Mutating a minibinder against CyaY

The target was the iron-sulfur cluster assembly protein CyaY from Rhodospirillales.

Target sequence: MELSAFETIADTTLGSYAEIIDEAIGDVADVDFQSGILTIELDSGGQYVINKQAPTRQVWVSSPVSGASHFTYEDGVWRATRSDDVLAEMLSKELTDKTGVTVAL

Starting binder: SKSKEKIKLNREEVEEFVQDFRQVLKYMKEISEEWFEDTIEELKEYVGDDEELYEEAKEEAEKLKLRYLENRRSFYGRRSKQ

Computed backbone of the complex, before any changes:
Amino acid sequence: MELSAFETIADTTLGSYAEIIDEAIGDVADVDFQSGILTIELDSGGQYVINKQAPTRQVWVSSPVSGASHFTYEDGVWRATRSDDVLAEMLSKELTDKTGVTVAL
Amino acid sequence: SKSKEKIKLNREEVEEFVQDFRQVLKYMKEISEEWFEDTIEELKEYVGDDEELYEEAKEEAEKLKLRYLENRRSFYGRRSKQ
């Protein structure tokens, strides 16, 4: 994947996630997206940090629930490099579980 | 898709990798050892056989982590600075 394509796809993905997550759980979380880094700070405790990793063409996640994971863009979907997880599904599940509010990315 | 490639990073790309790590640290409230160890494992995988480049980048990441931890403590032993 070319760098410019990666940057566009990743920015679009994380920007969309920031908007959806903030709309769903902004009452109980602080959602920020800048400089290619999406942070989600839950009022209940814990912080997600999700960043673009340009050299590897990946999106990287630090989750207070599942720890570190890394995703590559394959066939329209961000897939984990070490499992069958899909980024949207993993984040949706974790944030819904943590907040009790449905997050559907 | 199939494992087709283990992208190998050259020196410039490894420097970018470390710079990305540096930027992420600015946004983290706490660093987990698991996250750091995972980052180093990924670095090893993408550098491949260039052990000198890997060790150089790993040392830089370790320095950045230590500086982060020192700043987070706010110098409990020193009480604050001048």

All structures and binding outcomes here were predicted by computation, and none came from an experiment.

1. The binder mutations V24→H and E42→V were predicted to be neutral against the reference, meaning the best design so far, initially the starting one. In helix 1, V24 had touched target N51; histidine also reached target V49 and W60 and hydrogen-bonded to S62. In helix 2, V42 stayed against target W60 but lost glutamate's hydrogen bond to H70 and salt bridge to R82. Gain and loss may have cancelled, and neither mutation was kept.

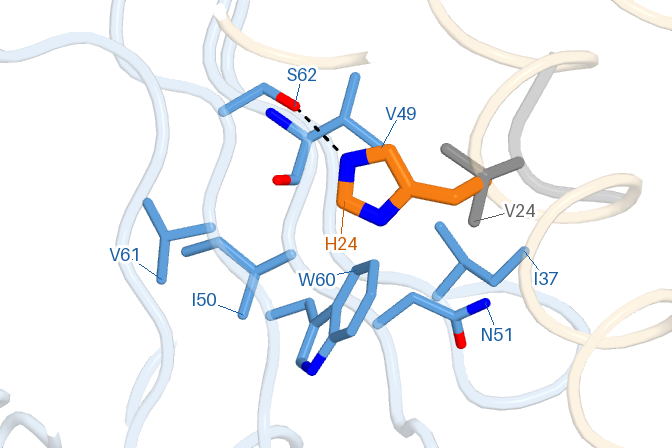
V24→H beside target V49, N51, W60 and S62, with the old side chain gray, the new one orange and target residues blue. The close-ups each come from a single predicted structure, whose polar contacts are dashed; some don't hold up in repeat predictions, and the text doesn't count them.

2. With E13→W and K29→S, the design ranked far lower. Helix 1 residue E13 had only grazed target P55, whereas tryptophan lay against both L3 and P55. In the binder's loop, serine hydrogen-bonded to target Q47 but gave up lysine's packing and its salt bridge to target E41. Either the added bulk or the lost charge pair could have been responsible.

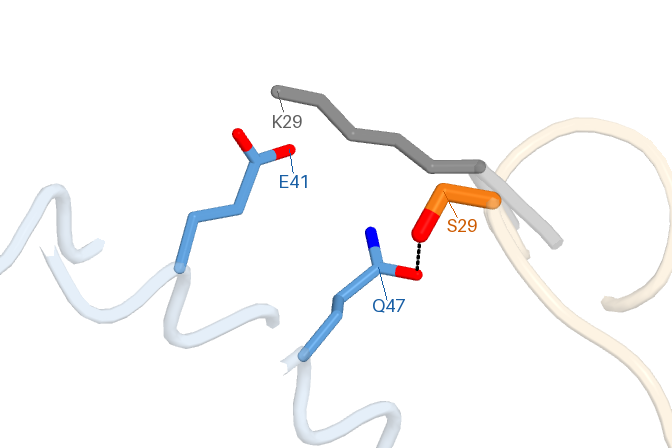
K29→S beside target E41 and Q47.

3. Y27→L plus E30→Y was expected to give a much weaker binder. At the end of helix 1, leucine retained tyrosine's contacts with target I37, T39 and Q47 but missed Q34. Loop position 30 only brushed target Q47 before and after. Binder D38 also lost its hydrogen bond to target H70, though these modest changes hardly explained so large a drop.

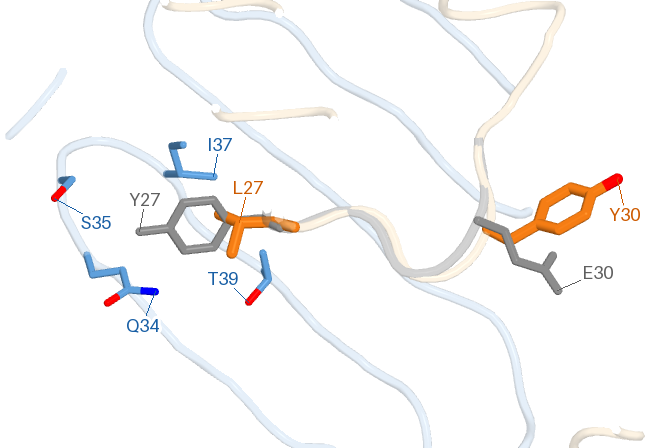
Y27→L and E30→Y, with target Q34, S35, I37 and T39.

4. V24→A with Y27→K ranked about level with the reference, which stayed in place. Alanine still touched target N51. Lysine lost the ring's contact with target Q34 but formed a salt bridge to D32, while its long chain rested on I37 and T39, plausibly an even trade. Binder D20 gained a hydrogen bond to the backbone of target A54.

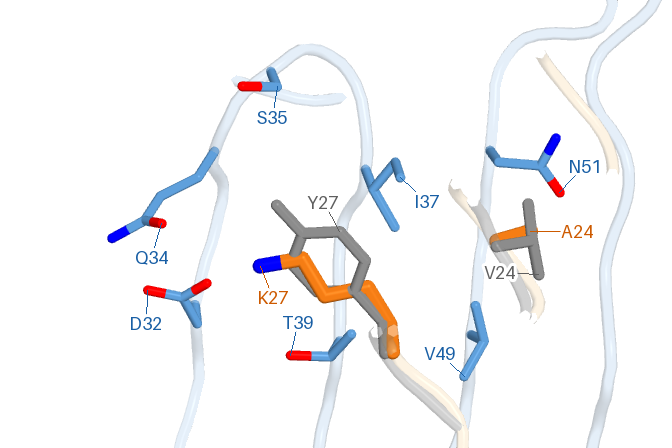
Y27→K and V24→A, with target D32, Q34, I37, T39 and N51.

5. S1→Q and F17→A made the design less likely to bind, by the model. Position 1 had no lasting target contact either way. F17, in helix 1, had nestled against target Q53, T56 and W60; alanine offered only a contact with P55 and a backbone hydrogen bond to Q53. Binder D38 also lost its polar links to target H70 and R82. Removing the ring seemed the likelier cause.

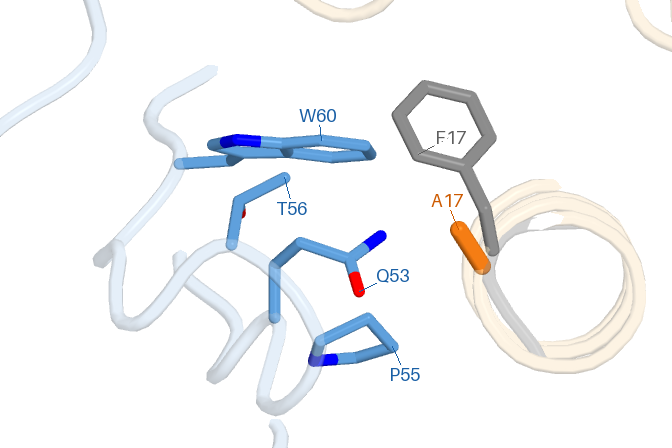
F17→A among target Q53, P55, T56 and W60.

6. The pair S1→H and D38→G was predicted to be deleterious. The terminal histidine merely skimmed target D75. In helix 2, glycine erased aspartate's packing with target A68, hydrogen bond to H70 and salt bridge to R82. That loss probably mattered, and glycine may also have loosened the helix.

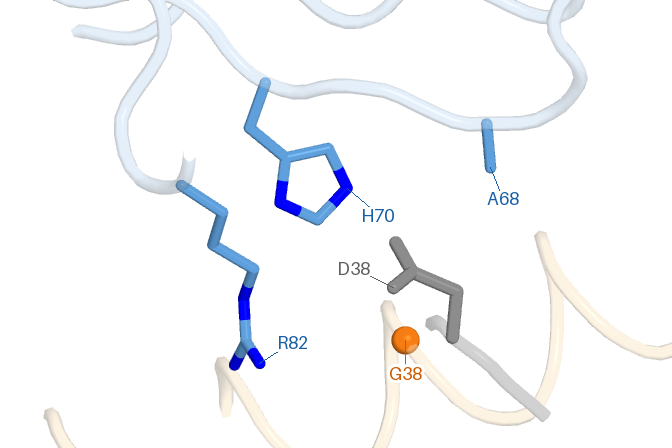
D38→G beside target A68, H70 and R82.

7. F17→V and E42→Q left the ranking essentially unchanged and were not carried forward. Valine kept target Q53 and W60 and exchanged T56 for P55, while binder I7 and L9 picked up target T56. Glutamine left target W60 and lost the R82 salt bridge, but hydrogen-bonded to H70 and the A68 backbone. Binder D38 lost its contacts, so the new ones may simply have made up the difference.

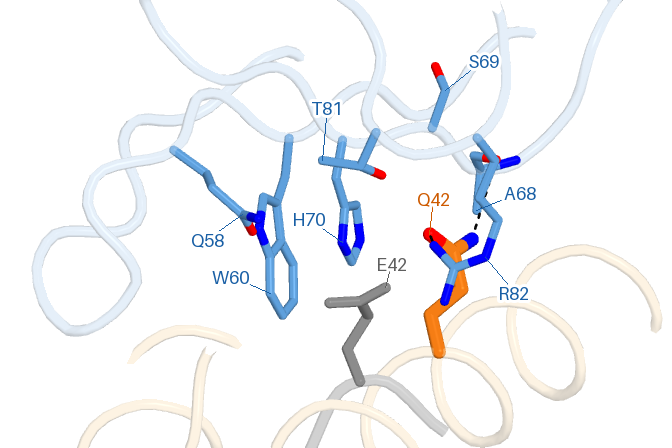
E42→Q among target W60, A68, H70 and R82.

8. After L9→F and M28→D, the model judged binding far less likely. Both positions lay in loops, with L9 against target P55 and M28 at the fringe of target Q47, V49 and S62. The variant could not be placed reliably, so its contacts were unknown. A carboxylate near hydrophobic V49 on the target was one possible problem.

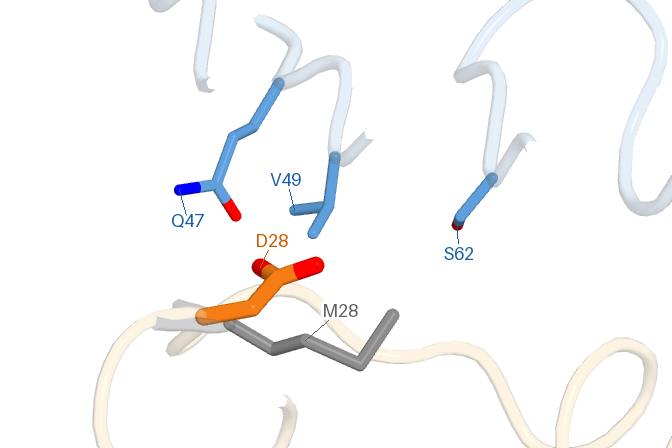
M28→D overlaid on the reference pose, near target Q47, V49 and S62.

9. Combining D20→F with E41→R gave a design that ranked worse. In helix 1, phenylalanine turned aspartate's glancing contacts with target Q53, A54 and P55 into close packing. Binder position 41, previously uninvolved on helix 2, now put a positive charge near target R82. Repulsion may have outweighed the packing, although this step did not separate the two.

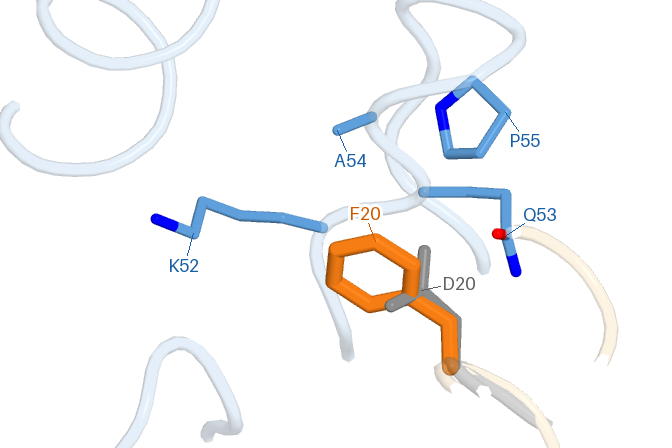
D20→F beside target K52, Q53, A54 and P55.

10. F17→I together with E34→N was expected to yield a weaker binder. Position 34, in helix 2, held no steady contact in either form. Isoleucine touched target Q53 and P55 but lost T56 and W60. Although binder F21 reached target W60, binder E42 left it, and D38 lost its hydrogen bond to target H70. The branched side chain was perhaps a poorer fit than the flat ring.

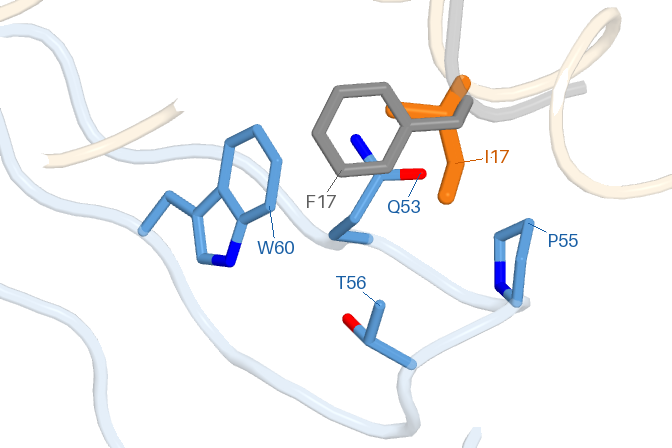
F17→I among target Q53, P55, T56 and W60.

11. F17→R and E42→K were predicted to be strongly deleterious. Both original residues had leaned on target W60, and E42 had paired with target R82. No dependable binding arrangement emerged for the variant. Replacing an aromatic ring with a charge while putting lysine near an arginine could plausibly have disrupted both patches.

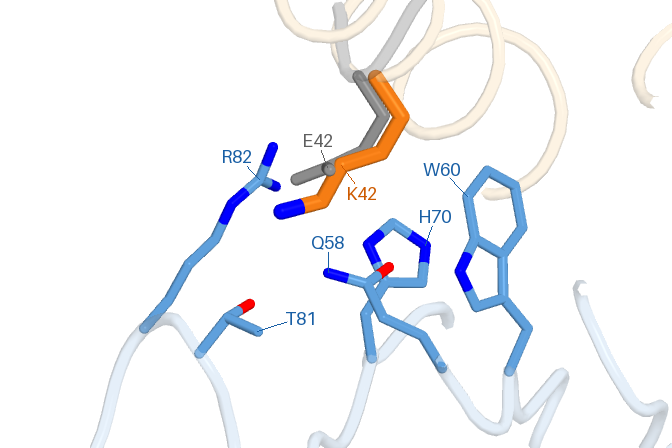
E42→K overlaid on the reference pose, near target W60, H70 and R82.

12. With L9→Q and K29→S, the design ranked about the same, and the reference stood. Glutamine lost leucine's contact with target P55, which binder F17 and Y46 took up. Serine again bonded to target Q47 and forfeited the salt bridge to target E41. This suggested that the bridge was dispensable here, and that the drop in step 2 owed more to E13→W or to that combination.

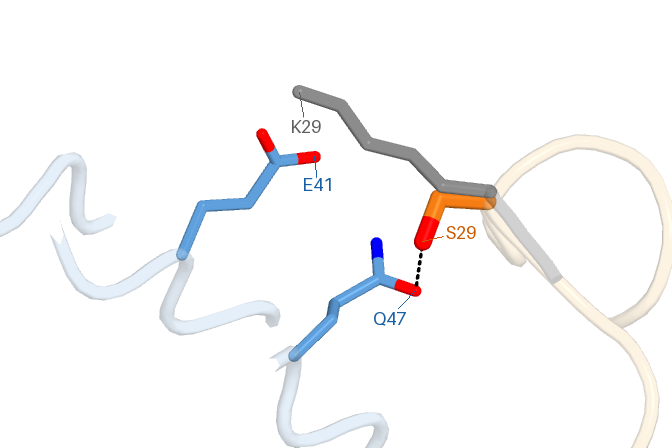
K29→S with target E41 and Q47.

13. V24→A and Y46→H ranked higher, and this design became the reference. Alanine preserved the contact with target N51. In helix 2, histidine stayed against target T56 but lost tyrosine's hydrogen bond to Q58. Binder D20 again bonded to the target A54 backbone, perhaps because alanine let helix 1 settle differently. That bond had also appeared in the neutral step 4, so the contacts did not fully explain the gain.

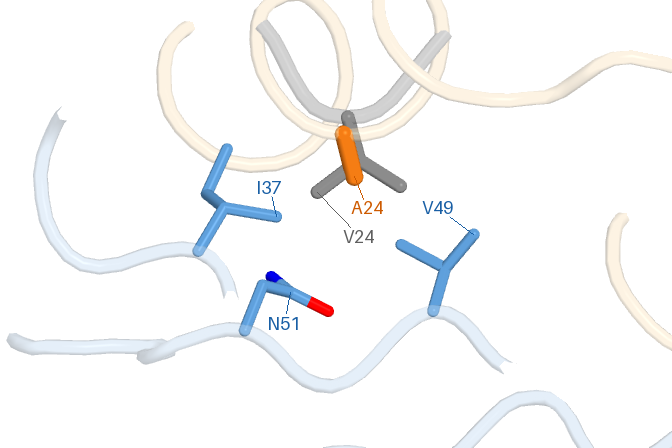
V24→A beside target I37, V49 and N51.

14. Adding E34→R and E42→L to the new reference was expected to make a far weaker binder. Position 34 remained peripheral, near target A68. Leucine kept target W60 but lost both the packing and the hydrogen bond with H70, while binder E45 gained a salt bridge to target R82. Since valine had lost H70 without a net penalty in step 1, that loss alone seemed an incomplete explanation.

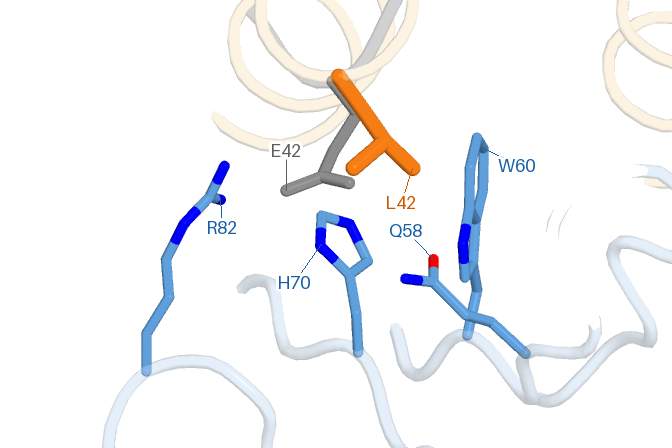
E42→L among target Q58, W60, H70 and R82.

15. Y27→K paired with M28→A ranked lower. Lysine again traded target Q34 for a salt bridge to D32, but this time also lost T39. Methionine had packed against target V49 in this reference, and alanine scarcely reached it. Because Y27→K had been tolerated in step 4, the cost may have come from shortening M28 or from thinning both neighbouring contacts at once.

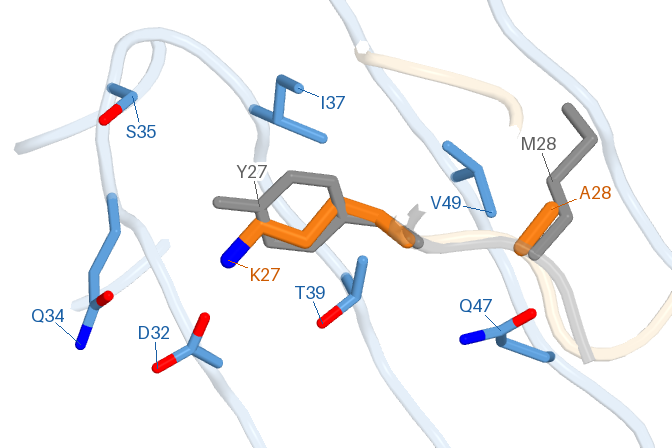
Y27→K and M28→A, with target D32, Q34, I37, T39 and V49.

16. V18→I and E42→Q were predicted to be beneficial, and both were kept. Position 18, in helix 1, made no lasting target contact before or after. Glutamine remained against target W60 and H70 without glutamate's hydrogen bond to H70. These contacts did not explain the gain; better packing within the binder or a lower cost of burying a neutral side chain were possibilities.

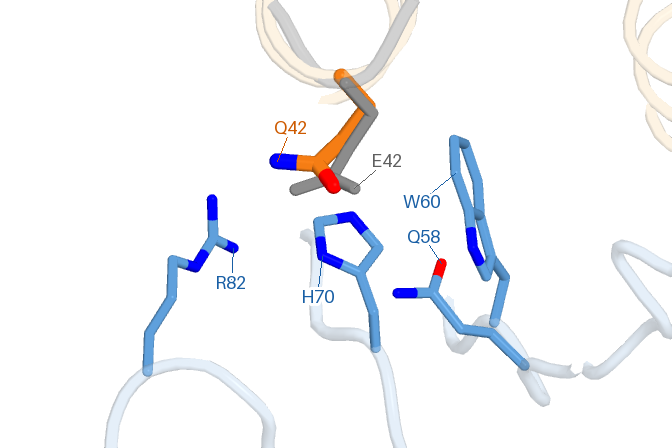
E42→Q among target Q58, W60, H70 and R82.

The best design came from step 16, carried V18→I, V24→A, E42→Q and Y46→H, and ranked far better than the start, with a confidently predicted interface.

Final binder: SKSKEKIKLNREEVEEFIQDFRQALKYMKEISEEWFEDTIEQLKEHVGDDEELYEEAKEEAEKLKLRYLENRRSFYGRRSKQ

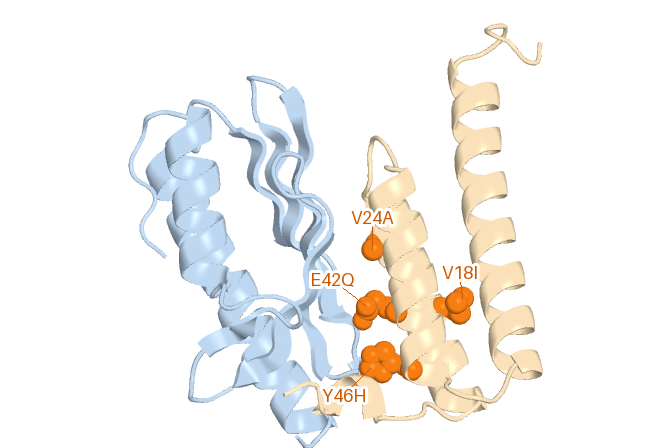
The whole final complex, with the target pale blue, the binder pale orange and side chains that differ from the start as orange spheres.

On helix 1, the predictions favored an aromatic F17 against target Q53, T56 and W60, though valine was tolerated in one pairing. They also favored D20 bonding to the target A54 backbone, a small A24 at target N51, and Y27 across target Q34, I37 and T39. In the loop, hydrophobic M28 covered target V49, and position 29 held target Q47 through a backbone hydrogen bond.

On helix 2, the favored design set W35 against target S62 and A68, acidic D38 at target H70 and R82, T39 and neutral, polar Q42 on target W60, and H46 on target T56. The predictions argued against alanine, isoleucine or arginine at binder position 17, leucine at 27 or 42, small or acidic residues at 28, glycine at 38, tryptophan at 13, and positive charges facing target R82. Because mutations always came in pairs, each of these single-position preferences remained an inference.